Our target is a eukaryotic protein annotated as a secondary thiamine-phosphate synthase enzyme, or possibly one domain of it. The site we are looking at combines a helical face rich in arginine with neighbouring strands and loops.

Here is the target: MQLELETKPGIHIVDITPQARGLQAARLGVAEGFVNILSRHTTTAIAINECEARLLDDIRQFLRKLAPPNEPYLHNDLQYREAPPDWPGGWEAAAQEPENAHSHLLSMVLGNSETVPITGGRLALGTWQSVMLVELDGARTRTVGVQVVGTQEGNS

And here is our starting minibinder, 92 residues long: DLEEKIKKVLKEYLKGKSEKEFFDESSNKVYDELDKAGVFSKDNFNLNVRKYKKKLKGGKVKLIIELEIYPKKGGKKKESTKITAEKEVEED

The predicted pose of the binder on its target:
């Protein structure tokens, strides 16, 4: 199962807990198990944290400080990297790609997936825990995979 | 002009807000208002929204919202543009 999201430029933090609960609940018969949530992009993250307005703003500023976007990262030096001969639009199109090395670094630090246990047919999230998509290189269309794994109820 | 659009959005965002209301609202709302204003339509740039305050005399604070804009396309200098708006309100 998967979610498709349109994100906004820069760092955009989206609470996807309601969508994750909806997809988990749609999987009938799973009382015990887990949900794996994976963002399928190297410039995003999945995080479980408190979804509180002041904290979300602090997170943005922290991430900007941790890997500033306007630093001279080696990954951004397209002139020192070889593009494949069959790159869409050729070498000049490759040189038009966004400078997003900072977003890759932040993605690596935060992580692209989370696993949440299912107990009593519900996601075992604490009172203060929300599942969030962290967009690091928006605006983009993003795909988040949601996989429910668990034991089914016995047959009768 | 893009800068004028942005400044209008930031000023409108500040309008009518107390200190508490300003900080209790996630900056996601600012991104939504910028999107509604067409700021994100065809431009490929990176953004950083920062909200902060400065204490003033007489029980007042200055609320400050700052948008920092970076080009995302390669080869360019990595300088950014900062656009700010501010408003004085009663401290609380």
């Amino acid at each position: 199962m998967q979610l498709e999201l349109e994100t906004k430029p820069g760092i955009h933090i989206v609470d996807i807990t309601p969508q994750a609960r909806g997809l988990q609940a749609a999987r009938l018969g799973v009382a015990e198990g887990f949900v794996n949530i994976l963002s399928r992009h190297t410039t995003t993250a999945i995080a479980i944290n408190e979804c509180e307005a002041r904290l979300l703003d602090d997170i943005r500023q922290f991430l900007r400080k941790l890997a500033p976007p306007n630093e001279p990262y080696l990954h951004n030096d397209l002139q020192y990297r070889e593009a494949p001969p069959d790159w869409p639009g050729g070498w000049e199109a490759a040189a038009q790609e966004p400078e997003n090395a900072h977003s890759h670094l932040l993605s690596m630090v935060l992580g692209n997936s989370e696993t949440v246990p299912i107990t009593g047919g519900r996601l075992a999230l604490g009172t203060w825990q929300s599942v969030m998509l962290v967009e690091l290189d928006g605006a983009r269309t993003r795909t988040v995979g949601v996989q429910v794994v668990g034991t089914q109820e016995g047959n009768s | 002009d893009l800068e004028e659009k942005i400044k209008k959005v930031l000023k409108e965002y500040l309008k009518g807000k107390s200190e508490k209301e300003f900080f209790d609202e996630s900056s996601n709302k600012v991104y939504d208002e910028l999107d509604k204003a067409g700021v994100f339509s065809k431009d490929n740039f990176n953004l950083n929204v920062r909200k902060y305050k400065k204490k003033l005399k007489g029980g007042k604070v200055k609320l400050i919202i700052e948008l920092e804009i970076y080009p995302k396309k390669g080869g360019k200098k990595k300088e950014s543009t900062k656009i700010t708006a501010e408003k004085e309100v009663e401290e609380d």

Every structure we discuss, and every gain, loss or tie, is computed rather than measured.

## Design 1: Asn28Phe + Lys73Gln

We begin with the binder's Asn28, in helix 3, and Lys73, in a loop. The starting design has no reliable placement on the target, so neither has contacts to describe. The predicted consequence for complex formation is a gain.

Phe28 rests against the target's Ile11, His12 and Arg60, while Gln73 meets target Asn70 and makes a backbone hydrogen bond to target Glu99. The ring plausibly supplies a nonpolar anchor, though we cannot separate the two substitutions. This becomes the current lead.

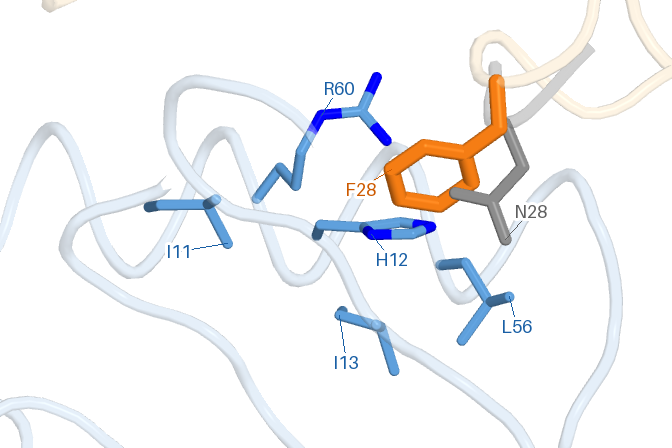
Asn28Phe, with the old side chain gray, the new one orange, and target residues including Ile11, His12 and Arg60 blue. In every panel, a dashed line is a polar contact in that particular model; some don't hold up in repeat predictions, and the text doesn't count them.

## Design 2: Phe45Arg

The binder's Phe45 sits in a loop, just brushing target Pro9 and Gly10. With arginine here, the variant is predicted to associate about as readily as the current lead.

Arg45 lies against target Pro98, forms a salt bridge with target Asp137, and hydrogen-bonds to the backbone there and at Gly138. But it also approaches the target's positive Arg140, and binder residues 27 and 28 lose touch with target Arg60. These effects may cancel, and we keep Design 1.

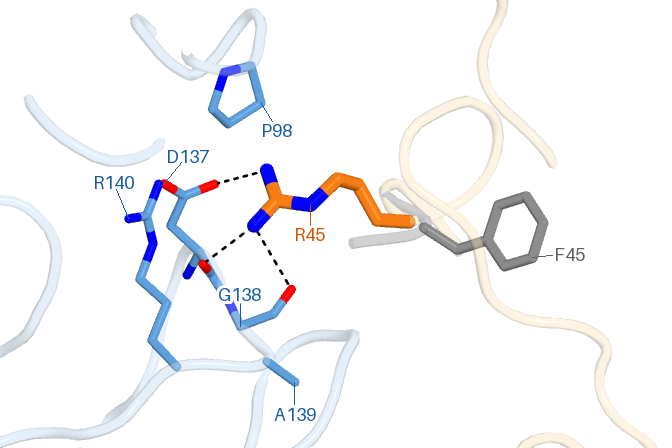
Phe45Arg beside target Pro98, Asp137, Gly138 and Arg140.

## Design 3: Asp32Trp

Asp32, in the binder's helix 3, forms a salt bridge with target Lys8. Compared with the current lead, Asp32Trp is predicted to reduce affinity sharply. No dependable bound arrangement emerges, perhaps because a bulky, neutral ring cannot replace the charge pair.

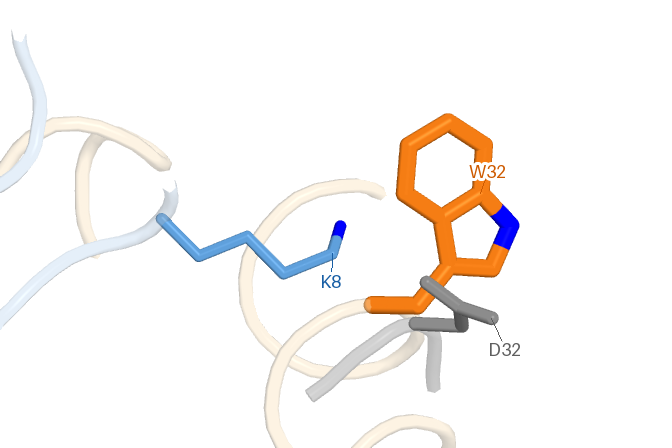
Asp32Trp laid onto the earlier design's pose, near target Lys8.

## Design 4: Asp32Lys

Now the same partner of target Lys8 becomes a lysine. The computed effect on complex formation is a large loss, and the binder's placement is again uncertain. Like charges might repel, but since tryptophan also fares badly, the missing carboxylate is the simpler explanation.

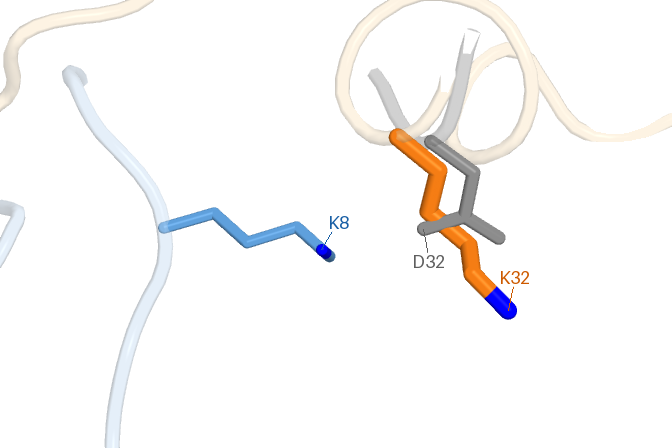
Asp32Lys laid onto the earlier design's pose, with target Lys8.

## Design 5: Phe23His

In the binder's helix 2, Phe23 lies against target Arg54. The histidine variant is expected to associate far less readily than the current lead. We get no trustworthy contacts, but a smaller, more polar ring may make a poorer surface for the arginine.

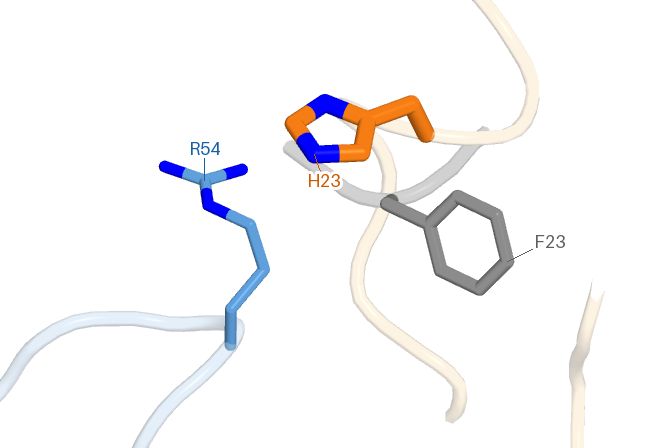
Phe23His next to target Arg54.

## Design 6: Ser26Asn + Asn46Tyr

Both binder positions are in loops: Ser26 grazes target Ala53, and Asn46 hydrogen-bonds to target Arg64. Relative to the current lead, the pair is predicted to weaken affinity greatly. The binder has no clear resting place. Tyrosine may be too large for the polar niche at 46, although that substitution is not tested alone.

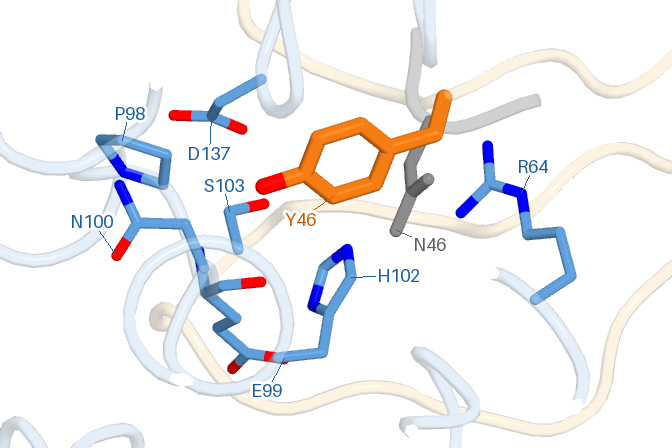
Asn46Tyr laid onto the earlier design's pose, among target residues including Arg64, Glu99 and His102.

## Design 7: Glu25Leu

The binder's loop residue Glu25 makes only glancing contact with target Ala53. With leucine, the modelled result for complex formation is a large loss. No convincing complex appears, and so faint an original contact does not explain why.

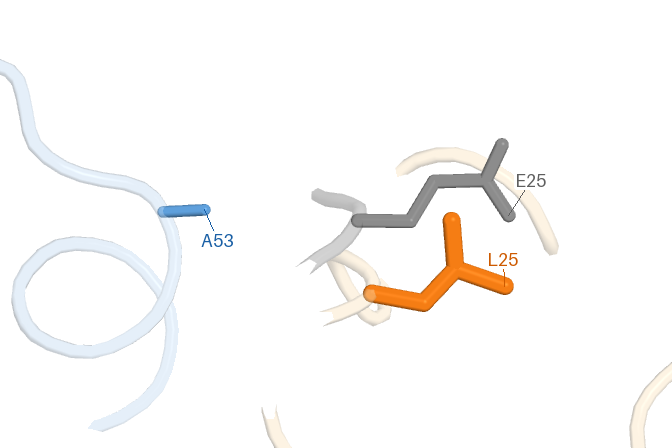
Glu25Leu near target Ala53.

## Design 8: Asp24Glu

Asp24, in the binder's helix 2, forms a salt bridge with target Arg54. Glutamate keeps the charge and adds a methylene group. This variant is predicted to associate much less readily than the current lead, and cannot be placed reliably. Reach and geometry seem to matter here, beyond charge.

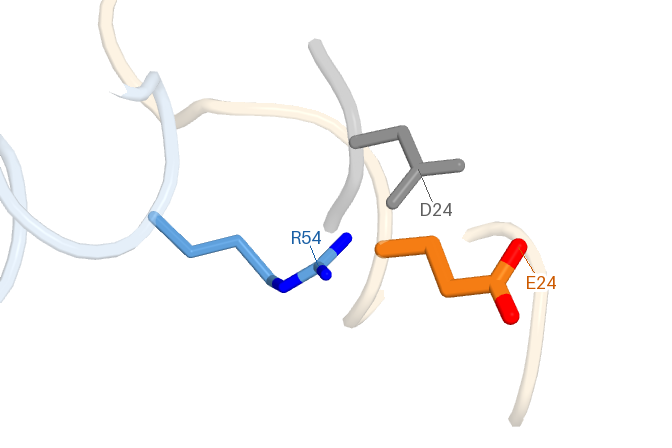
Asp24Glu alongside target Arg54.

## Design 9: Gly75Arg

Gly75, in a binder loop, skims target Pro72 and Asp77. Against the current lead, Gly75Arg is predicted to cut affinity steeply. The bound position becomes uncertain. Perhaps the loop needs glycine's backbone freedom, but the contacts do not tell us.

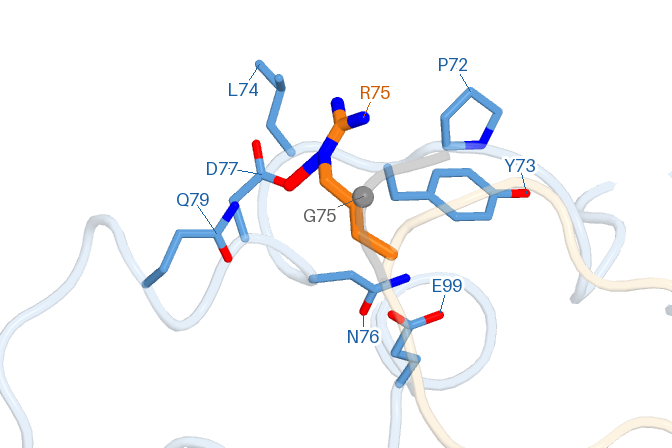
Gly75Arg with target residues including Pro72, Asp77 and Glu99.

## Design 10: Lys76Trp + Lys77Leu

Further along that loop, Lys76 just reaches target Pro72, while Lys77 lies against target Glu71 in a salt bridge. The predicted consequence for complex formation is a heavy loss, with no well-defined docking. Replacing both lysines with hydrophobic residues removes positive charge near a target acid, which probably contributes.

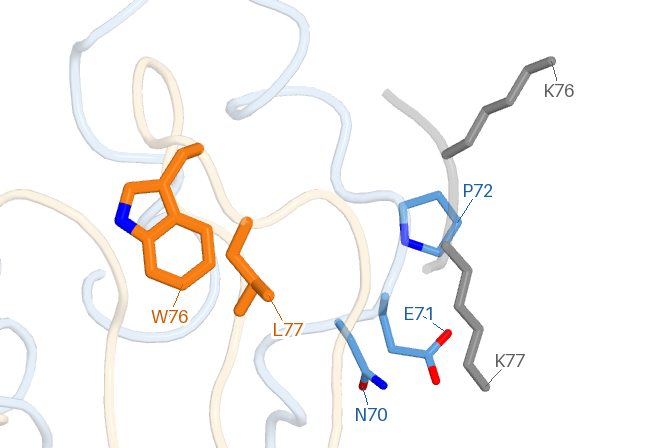
Lys76Trp + Lys77Leu laid onto the earlier design's pose, by target Asn70, Glu71 and Pro72.

## Design 11: Asp24Val + Phe45Leu + Lys76Leu

Recall that binder Asp24 pairs with target Arg54, Phe45 brushes target Pro9 and Gly10, and Lys76 grazes target Pro72. This variant is expected to associate far less readily than the current lead. It yields no credible interface. Given Design 8, we might suspect the loss of Asp24, though the other substitutions could share the blame.

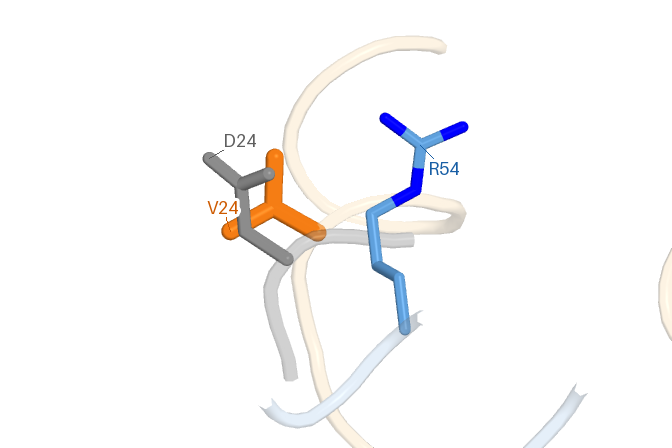
Asp24Val beside target Arg54.

## Design 12: Lys72Gly + Lys77Val

The binder's loop residue Lys72 hydrogen-bonds to the backbone of target Ala95 and Gln96 and leans on target Gln96 and Glu99. Lys77 pairs with target Glu71. Compared with the current lead, these substitutions are predicted to reduce affinity.

Gly72 only skims target Pro98, and Val77 finds no lasting partner. Binder Tyr70 and Gln73 lose their packing against target Asn70, although binder Ser80 gains a hydrogen bond to it. The short replacements apparently cannot match the lysines' reach and charge. Design 1 remains the current lead.

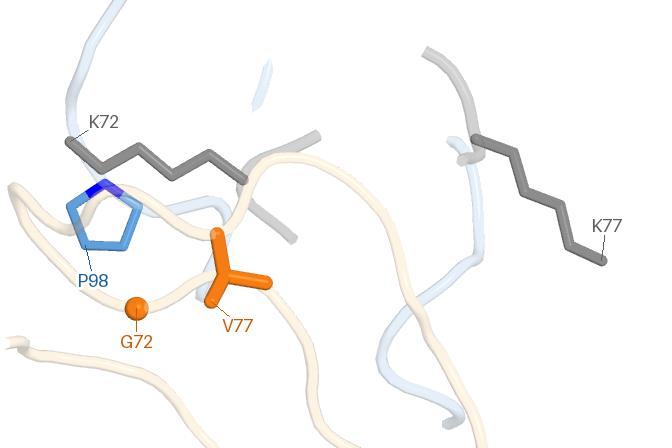
Lys72Gly + Lys77Val with target Pro98, the old binder laid onto the new pose.

## Design 13: Ser26Asn + Phe28Tyr + Phe45Arg

Binder Phe28 rests on target Ile11, His12 and Arg60, while Ser26 lightly touches target Ala53, and Phe45 target Pro9 and Gly10. The computed effect on complex formation is a gain.

Tyr28 packs against target Lys8, His12 and Arg60, and hydrogen-bonds to Arg60 and the backbone of target Ile11 and Ile13. Arg45 repeats its contacts from Design 2 and adds a backbone-to-backbone hydrogen bond with target Gly10. Asn26 still hardly meets target Ala53. Since Phe45Arg alone was neutral, tyrosine's hydroxyl is an attractive explanation, but the substitutions may act together. All three enter the current lead.

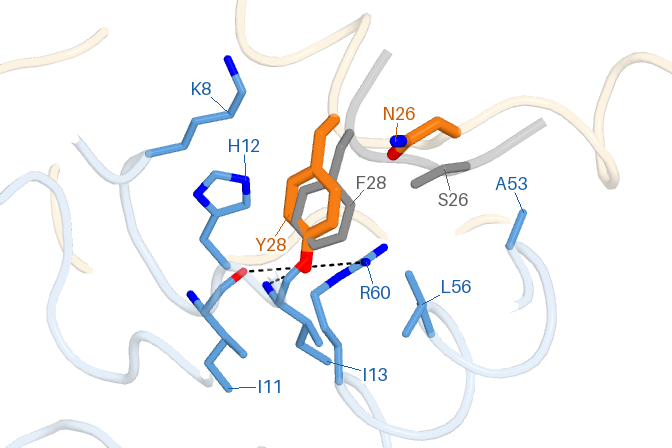
Ser26Asn + Phe28Tyr with target residues including Ile11, His12, Ile13, Ala53 and Arg60.

## Design 14: Asp32Asn + Arg45Gln + Lys78Glu

Binder Asp32 and Arg45 form salt bridges with target Lys8 and Asp137, respectively, and the loop residue Lys78 makes a backbone hydrogen bond to target Asn70. The variant is predicted to associate much less readily than the current lead.

Glu78 keeps the backbone bond, but Asn32 scarcely reaches target Lys8, and Gln45 merely rests on target Gly138. Binder Tyr28 also loses its hydrogen bonds. Removing the charge pairs probably loosens this whole patch.

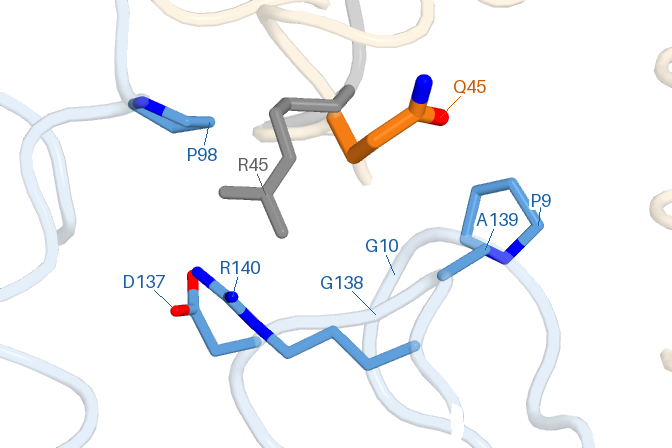
Arg45Gln among target residues including Gly10, Pro98, Asp137 and Gly138.

## Design 15: Phe23Ile + Gly74Lys

Binder Phe23 lies against target Arg54, and the loop residue Gly74 makes a backbone hydrogen bond to target Glu99. Relative to the current lead, this pair is predicted to lower affinity.

Ile23 still meets the arginine, but Lys74 only grazes the glutamate, despite their opposite charges. Binder Tyr28 also loses its bonds to the backbone of target Ile11 and Ile13. New hydrogen bonds elsewhere seemingly do not compensate, and we stay with Design 13.

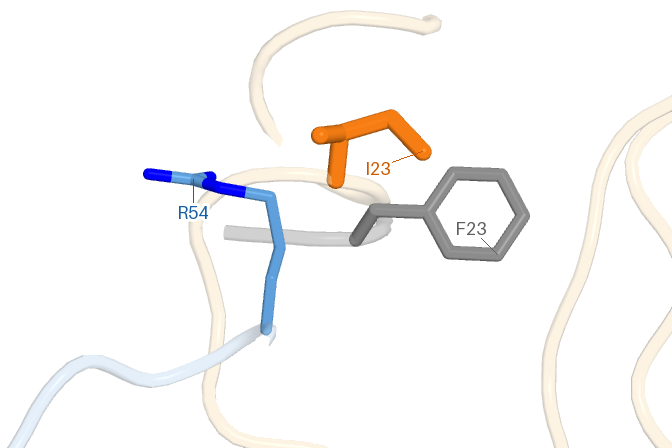
Phe23Ile next to target Arg54.

## Design 16: Leu47Pro

Leu47, in the loop before the binder's first strand, makes a backbone hydrogen bond to target Arg64. With proline, the predicted consequence for complex formation is a gain.

Pro47 settles against target Pro9 and Gly10. Its neighbour Asn46 now makes the backbone bond to target Arg64 and also hydrogen-bonds to target His102, although binder Tyr31 loses some packing. Proline restricts the backbone, so it may hold the loop in a suitable shape. This becomes the current lead.

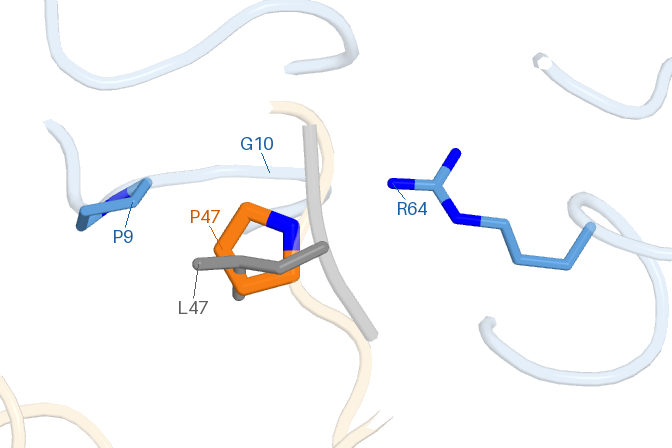
Leu47Pro with target Pro9, Gly10 and Arg64.

## Design 17: Asn48Gln + Tyr70His + Gly74Lys

Asn48, in the binder's first strand, hydrogen-bonds to target Gln61 and leans on target Arg64. In the binder's loop, Tyr70 covers target Pro69 and Asn70, and Gly74 bonds to target Glu99. Against the current lead, these substitutions are predicted to reduce affinity sharply.

Gln48 loses target Gln61, His70 loses target Pro69, and Lys74 has no stable partner. Binder Gln73 also lets go of target Asn70 and Glu99. Both designs carrying Gly74Lys lose that position's backbone bond, suggesting glycine suits it, though neither isolates the substitution.

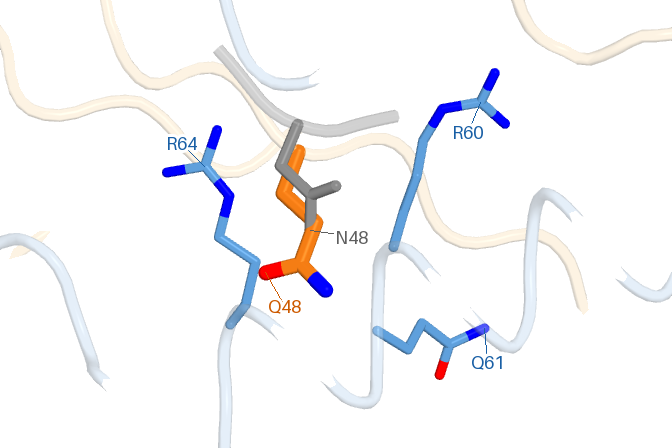
Asn48Gln near target Arg60, Gln61 and Arg64.

## Design 18: Phe23Asn + Lys51Trp + Gly75Ala

Binder Phe23 rests on target Arg54, while Lys51, in the first strand, and Gly75 make only light contact with target Asp57 and Glu99, respectively. The variant is expected to associate far less readily than the current lead, and its placement is unresolved. Losing phenylalanine at 23 is a plausible cause, consistent with the histidine and isoleucine variants, but either companion substitution could contribute.

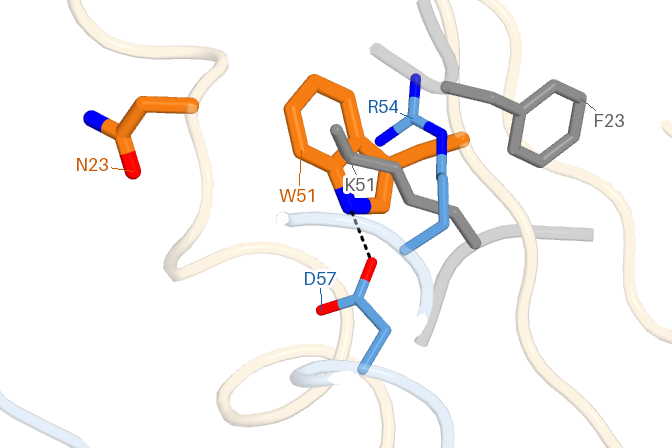
Phe23Asn + Lys51Trp with target Arg54 and Asp57.

## What this target wants

The best design overall is Design 16, carrying Ser26Asn + Asn28Tyr + Phe45Arg + Leu47Pro + Lys73Gln. It is predicted to bind far better than the start, with a confidently modelled interface.

Here is its sequence: DLEEKIKKVLKEYLKGKSEKEFFDENSYKVYDELDKAGVFSKDNRNPNVRKYKKKLKGGKVKLIIELEIYPKQGGKKKESTKITAEKEVEED

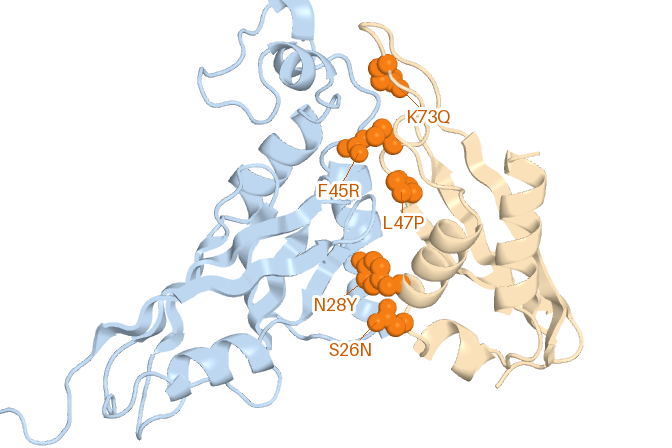
The whole final complex, with the target pale blue, the binder pale orange, and side chains that differ from the start as orange spheres.

On the binder's helices, the predictions favor an aromatic residue at 28, with tyrosine able both to pack against target His12 and Arg60 and to bond to the nearby backbone. They favor aspartate at 32 for target Lys8, and phenylalanine at 23 with aspartate at 24 for target Arg54.

In the binder's middle segment, they favor proline at 47 against target Pro9 and Gly10, flanked by compact asparagines that reach target Gln61, Arg64 and His102. Arginine at 45 pairs with target Asp137, though alone it brings no predicted gain. In the later loop, the favored design uses Tyr70, Gln73, Gly74 and Lys77 to engage the target's Pro69, Asn70, Glu71 and Glu99. The evidence for those loop residues, and for the asparagines, comes from combined substitutions.

The predictions argue against removing the salt bridges, lengthening Asp24, or enlarging the glycines at 74 and 75. They also caution against treating a lightly touching residue as free to change: at both 25 and 75, a single substitution is enough to lose the modelled complex.